# Tuning a minibinder against a Suppressor of fused-like protein

A tyrosine on a helix, with a broad ring for a partner to lean against, marks this site on the Suppressor of fused-like domain-containing protein of Catonella morbi. Around it lie nonpolar side chains and a scattering of charges.

Target sequence: MKAGIMIKIEKHERYSTMVEKFEGMKFVINLPLDWKLDETSLKSSEWNWPVKLLEEIQEFIKLGKITAEEGGIFEKEGGETLSYDTKLTGFILFKPVLQGSDKDSLQLIPLYKEEISFARRLGWRRLRNMFKYLTPEELNLISTDRYNIITDIDGRRNSF

Starting minibinder, 71 residues: QKFTSKQRRRIRNIFVMIYQYLERNGLAGDMEKLDEFFDEVFEQVADDDELGLLFEDDDDDDDRRRRRRRR

Computed backbone of the complex, before any changes:
Amino acid sequence: MKAGIMIKIEKHERYSTMVEKFEGMKFVINLPLDWKLDETSLKSSEWNWPVKLLEEIQEFIKLGKITAEEGGIFEKEGGETLSYDTKLTGFILFKPVLQGSDKDSLQLIPLYKEEISFARRLGWRRLRNMFKYLTPEELNLISTDRYNIITDIDGRRNSF
Amino acid sequence: QKFTSKQRRRIRNIFVMIYQYLERNGLAGDMEKLDEFFDEVFEQVADDDELGLLFEDDDDDDDRRRRRRRR
């Protein structure tokens, strides 16, 4: 982890939450219990990319790459993915629902390029509304292959 | 009336396709009507409490009210 950044891990019964505080806000990422966080696994981008998002979000905000509010979107340049083993290319900030009504928390939700394009062309609130039918696990827990709500019709996964 | 998760997902997919079609064809005024229609459909087909679905860790088996903490 980067020096000077404190990421706290809170374990719950069915998931873990990584929490970082910055300028009076809490940024959170929720992980399935089987997500690897040991030192050896975190040397691989397969497992470390969610931690890196939290380590980097302060700099993204400073550089204006994302606004620190619900609906703020970050996208990697040039179509680059968040890790070699996923097609996810960025994230959006939503208010977290698994953690109740903590109004100062923002949860990072990784997105595919098609979902980002939808949010930018049609509005992030419409994207949020389209997410209403995802299961809580699909919406809240990190996955490399979450259902792409734009391209995965009839349950097919889009390998794009 | 109560719909399955798969049926709700298919309904959402239809709305996504319609939004994209309207945007592609410059019909922004019709998107607001679609927003209203989606809200109506969602109210009819959604589970009892979409926020309640977020407490899947069984903590309300202890007769706690919504542990979510609320709001």

All structures were modelled, and effects on binding were predicted from those interfaces rather than measured.

At the start, the binder's first helix ran from target Tyr147 past Met130 to Phe118 and Arg121. Its second helix covered target Arg126 and that helical tyrosine, Tyr133. Every mutation below was made in the binder, on the running best.

## Trial 1

Arg10His, Tyr19Ile and Arg69Ser ranked far lower than the starting design. In the first helix, Arg10 had formed a salt bridge with target Asp154, while Tyr19 lay against target Phe118, Arg126 and Met130. Binder Arg69, in the tail, only grazed target Gln99. The variant could not be placed reliably. Isoleucine may lack the ring's reach, though the lost charge pair could also matter.

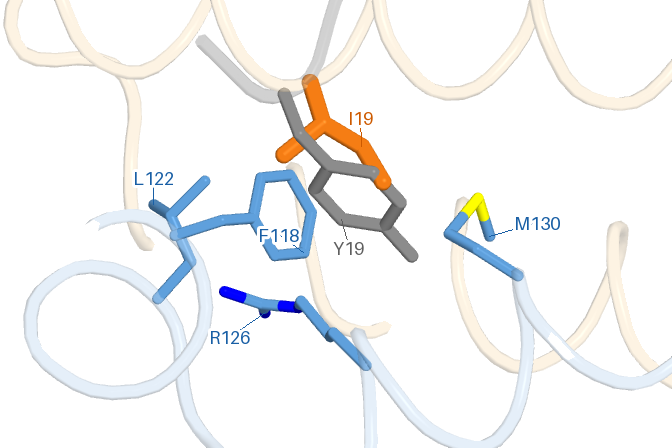
Tyr19Ile beside target Phe118, Leu122, Arg126 and Met130, with the old side chain gray, the new one orange and target residues blue. These views use one predicted model apiece and draw its polar contacts as dashes; the description keeps to bonds found in a majority of the models.

## Trial 2

With Arg9Ile, Asn13Gln and Ala46Asn, the design ranked higher and became the running best. Binder position 9 gave up its salt bridge to target Glu138 but stayed against Tyr147. Binder Gln13 kept a hydrogen bond to target Tyr147 and added one to the Asp152 backbone, plausibly thanks to its longer side chain. The binder's loop residue Asn46 made no lasting contact.

The binder also shifted, bringing its Arg12 to the backbone of target Ile149 and its Phe55 onto target Glu137. No single mutation can take the credit.

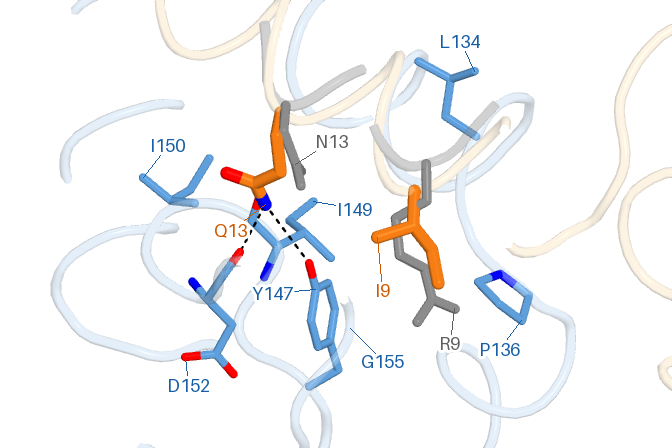
Asn13Gln and Arg9Ile near target Tyr147, Ile149, Ile150 and Asp152.

## Trial 3

Arg8Met, Gln20Gly and Leu53Asn ranked far lower. In a shifted pose, binder Met8 met target Tyr133 and binder Asn53 met target Gln99, but position 20 lost its hold on target Phe118. Glycine offers no side chain and tends to loosen helices, which may have outweighed the new contacts.

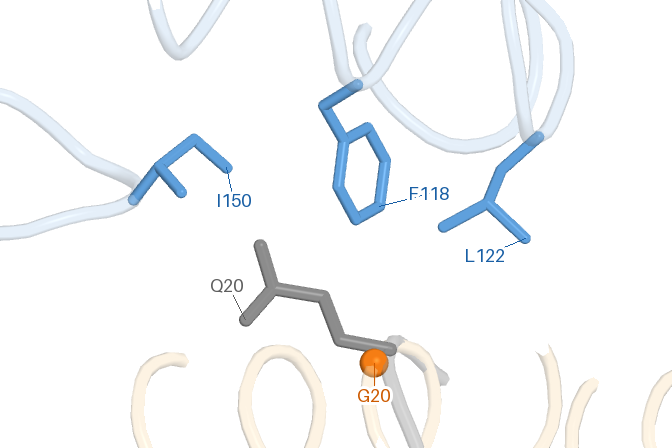
Gln20Gly beside target Phe118, Leu122 and Ile150.

## Trial 4

Combining Arg8Trp, Arg12Met and Tyr19Phe left the design ranking far lower. Binder Arg12 had hydrogen-bonded to target Tyr147 and the Ile149 backbone, a role methionine's side chain cannot fill. Position 8, which had only brushed target Tyr133, gained bulk, and position 19 lost its hydroxyl. With no trustworthy pose, the cause remained open.

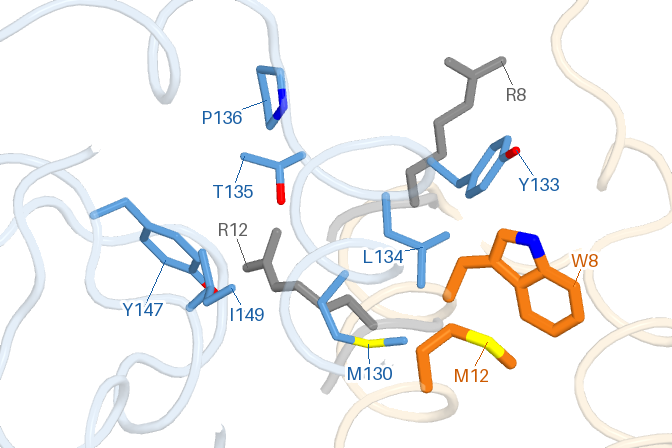
Arg12Met and Arg8Trp laid onto the earlier pose, near target Met130, Tyr133, Tyr147 and Ile149.

## Trial 5

Arg8Glu, Arg12Tyr and Leu54Asn also ranked far lower. Binder Leu54 had no stable contact to lose, so suspicion falls on the first helix, where one arginine became an acid and another a rigid ring. The variant's placement was too uncertain to confirm this.

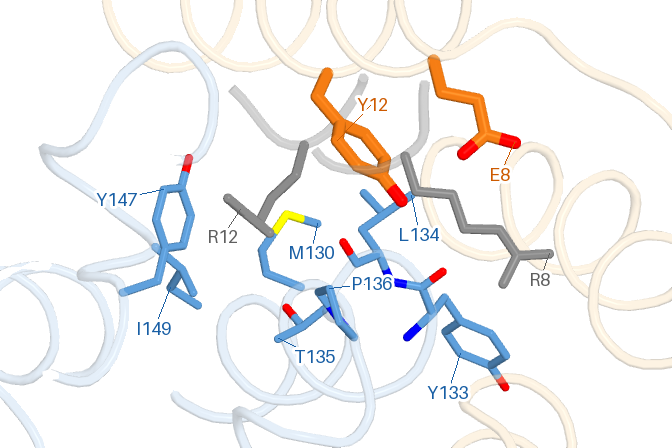
Arg12Tyr and Arg8Glu overlaid on the earlier pose, near target Met130, Tyr133, Tyr147 and Ile149.

## Trial 6

The variant carrying Glu23Asp, Met31Leu and Phe38Leu ranked lower. Binder Asp23 kept the salt bridge to target Arg121, with less packing, and binder Leu31 still touched target Leu122 and Arg126. In the second helix, Phe38 had spanned target Asn129, Met130 and Tyr133, whereas leucine reached only Met130. Thinner packing across these positions may explain the drop.

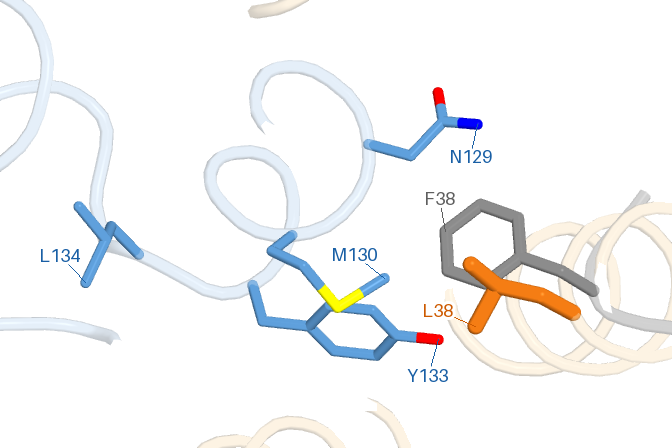
Phe38Leu beside target Asn129, Met130, Tyr133 and Leu134.

## Trial 7

Asp35Gln, Leu51Met and Asp58Phe ranked far lower. Binder Asp35 had paired with target Arg126, while loop positions 51 and 58 had little or no contact. No dependable pose emerged, but neutralizing that salt bridge is a plausible cause.

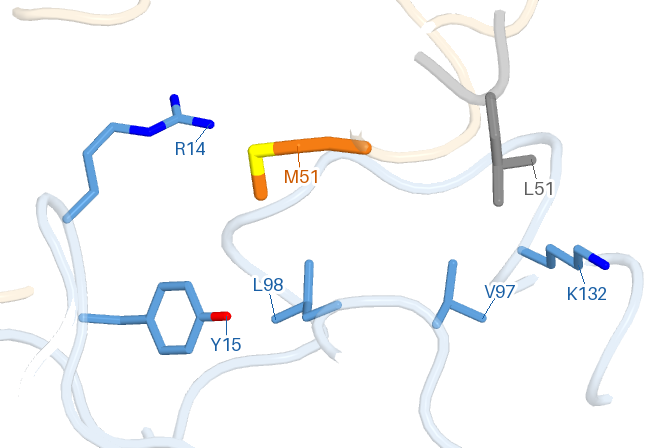
Leu51Met laid onto the earlier pose, near target Tyr15, Leu98 and Lys132.

## Trial 8

Together, Tyr19Ile and Met31Ala ranked far lower. The original side chains had converged from the two binder helices onto target Leu122 and Arg126. Shrinking both probably hollowed out this shared patch, although the new interface could not be modelled with confidence.

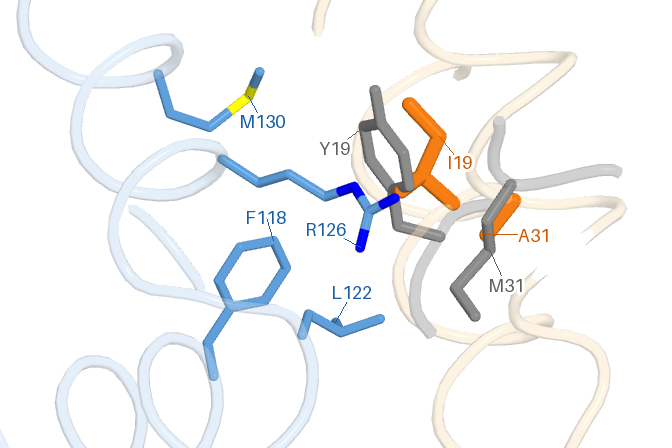
Tyr19Ile and Met31Ala overlaid on the earlier pose, beside target Phe118, Leu122, Arg126 and Met130.

## Trial 9

Phe42Leu, Leu54Phe and Phe55Ile ranked lower. Binder position 42 still rested on target Tyr133, and position 54 remained unengaged. Binder Phe55 had nestled among target Arg14, Tyr15, Leu98 and Glu137. Isoleucine kept none of these contacts in the shifted pose, perhaps costing the loop an anchor.

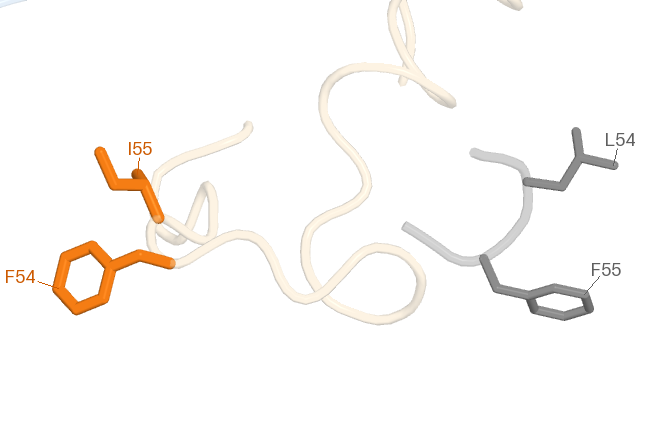
Phe55Ile and Leu54Phe, with the old binder laid onto the new pose.

## Trial 10

After Arg8Glu, Phe15His and Asp58Glu, the design ranked far lower. Binder Phe15 had lain against target Met130, a nonpolar neighbour that may suit histidine poorly. Position 58 had no lasting contact, but the charge reversal at position 8, shared with trial 5, is another suspect. The model gave no reliable placement to distinguish them.

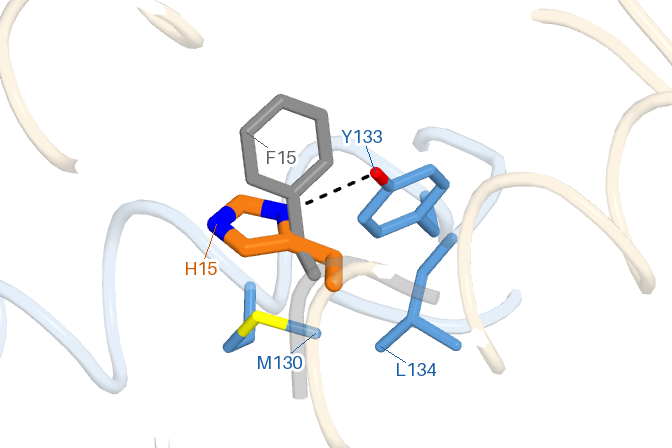
Phe15His near target Met130, Tyr133 and Leu134.

## Trial 11

Ile9Val, Phe38Gly and Leu54Glu ranked about level with the running best and were not kept. Binder Gly38 surrendered nearly all the ring's packing, and the shifted binder lost its contacts with target Glu137 and the Ile149 backbone. Meanwhile, binder Val9 touched target Asp154 as well as Tyr147, and binder Glu54 made a backbone hydrogen bond with target Tyr15. Gains may have offset losses; evidently the ring at position 38 was dispensable here.

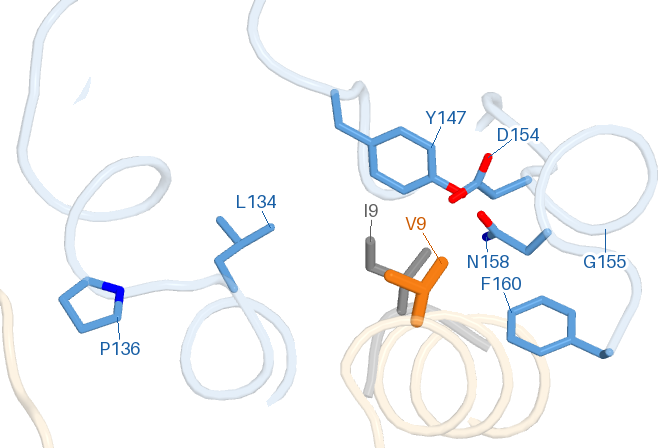
Ile9Val near target Leu134, Pro136, Tyr147 and Asp154.

## Trial 12

Val16Ala and Asp49Asn ranked higher and were carried forward. Binder position 16 kept target Ile150 and exchanged Met130 for Phe118, while loop position 49 stayed uninvolved. The smaller alanine may have let the first helix reseat: binder Ser5 and Arg8 now engaged target Glu138, and binder Lys6 met target Tyr147. In exchange, binder Arg12 lost its earlier hydrogen bonds.

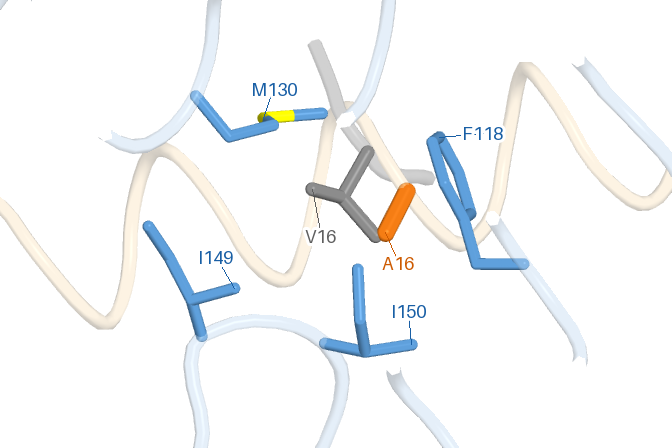
Val16Ala among target Phe118, Met130, Ile149 and Ile150.

## Trial 13

Against the new running best, Glu23Pro, Glu32Ala and Phe38Tyr ranked far lower. Binder Tyr38 gained a hydrogen bond to the backbone of target Met130, and position 32 lost only a glancing contact. Proline, however, removed the salt bridge to target Arg121 and may have distorted the first helix. The recent contacts of binder Ser5, Lys6 and Arg8 also vanished.

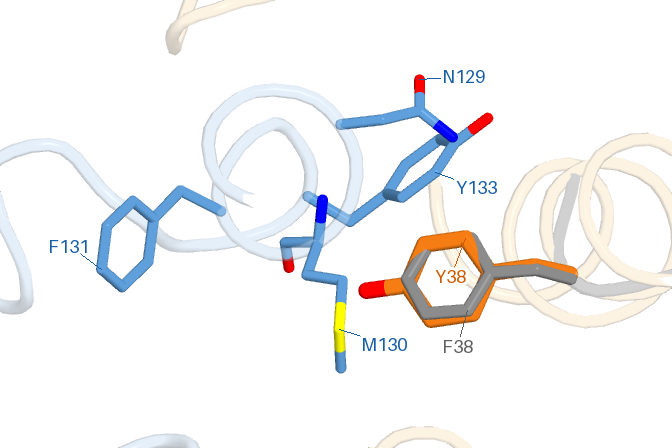
Phe38Tyr beside target Asn129, Met130, Phe131 and Tyr133.

## Trial 14

Ile9Tyr, Asp39Met and Asp59Tyr left the ranking essentially unchanged, so the running best stood. Binder Tyr9 extended its packing to target Glu138, and binder Met39 reached target Asn129 and Lys132. But position 59 lost a salt bridge to target Arg128, and binder Lys6 left target Tyr147, possibly cancelling those gains.

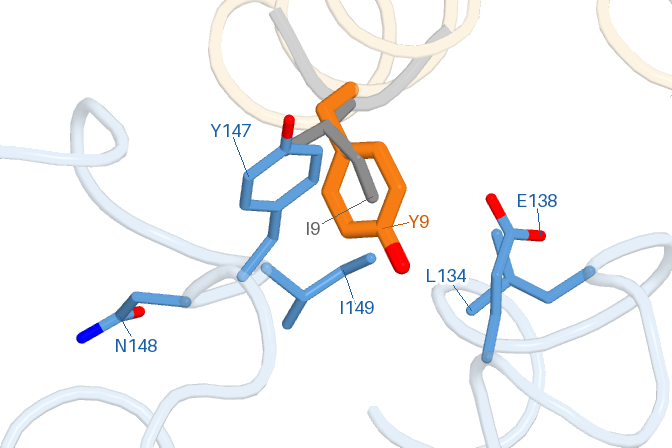
Ile9Tyr near target Leu134, Glu138, Tyr147 and Ile149.

## Trial 15

Arg12Trp, Tyr19Ile and Asn46Leu ranked far lower. Binder Arg12 and Asn46 had hydrogen-bonded to the target backbone at Met130 and Tyr133, respectively. No convincing pose was found. Tryptophan may have crowded the interface, and Tyr19Ile again accompanied a steep fall, though it was never tested alone.

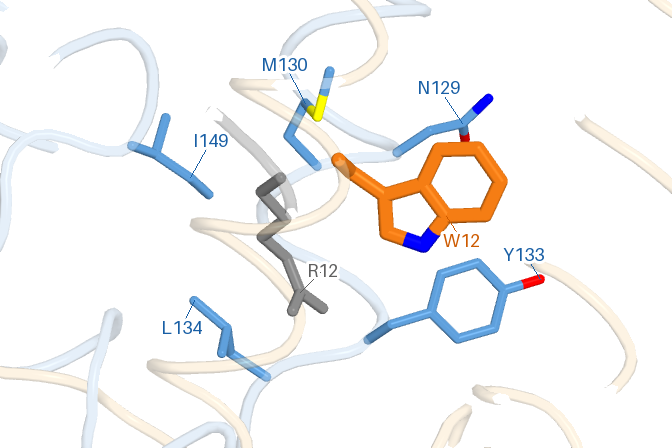
Arg12Trp laid onto the earlier pose, near target Met130, Tyr133, Leu134 and Ile149.

## Trial 16

With Arg12Ala, Leu51Thr and Phe55Leu, the design ranked higher and took over as the running best. Binder Ala12 fitted against target Tyr133 and Ile149. In the loop, Leu55 touched target Leu98 in place of Val97, and binder Thr51 remained free.

As the pose moved, binder Ile11 reached target Tyr133, and binder Phe42 gained packing on target Lys132 and a backbone hydrogen bond to Tyr133. The contacts of binder Ser5, Lys6 and Arg8 were lost. Alanine may have allowed a fit that the bulkier methionine, tyrosine and tryptophan did not, although each came with other mutations.

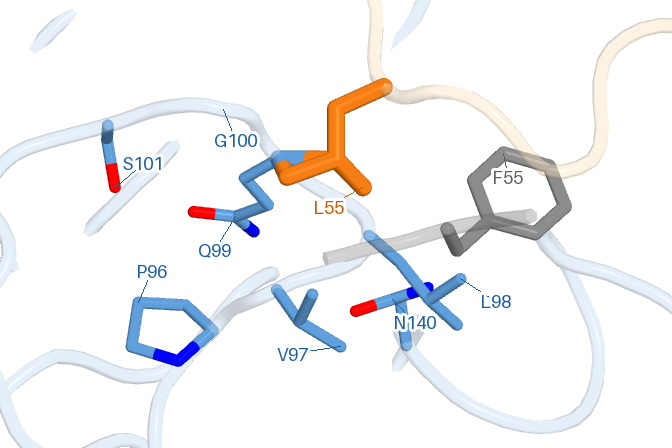
Phe55Leu, with the old binder laid onto the new pose, near target Val97, Leu98 and Gln99.

## The resulting design

The best design overall came from trial 16 and ranked far higher than the start, with a confidently predicted interface. It carried Arg9Ile, Arg12Ala, Asn13Gln, Val16Ala, Ala46Asn, Asp49Asn, Leu51Thr and Phe55Leu.

Final sequence: QKFTSKQRIRIAQIFAMIYQYLERNGLAGDMEKLDEFFDEVFEQVNDDNETGLLLEDDDDDDDRRRRRRRR

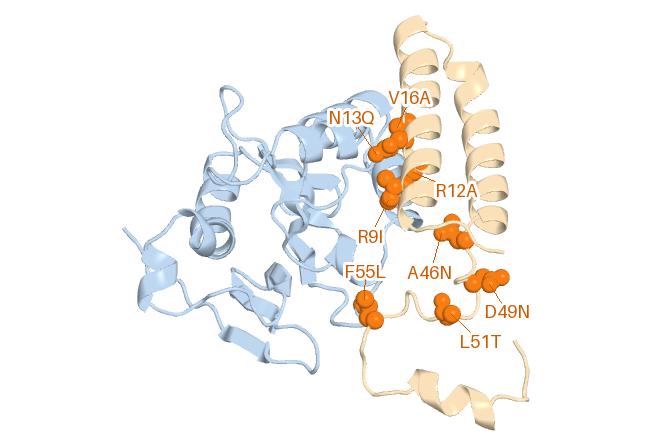
The whole final complex, with the target pale blue, the binder pale orange and side chains that differ from the start as orange spheres.

## What this target wants

Because mutations came in groups, these preferences are inferences. Along the binder's first helix, the predictions favor a nonpolar residue at position 9 against target Tyr147 and Ile149, small side chains at 12 and 16, and glutamine at 13 to reach the target backbone at Asn148 and Thr151.

They also favor keeping binder Tyr19, Gln20, Glu23 and Met31 around target Phe118, Arg121, Leu122 and Arg126, with an acid at binder position 35 facing that last arginine. Binder Ile11, Phe38 and Phe42 surround target Tyr133, though position 38 tolerated glycine in one combination. Leucine at binder position 55 supplies a loop contact with target Leu98.

The predictions argue against glycine at binder position 20, proline at 23, bulky replacements at 12, an acid at 8, and loss of the tyrosine at 19 or the charge at 35.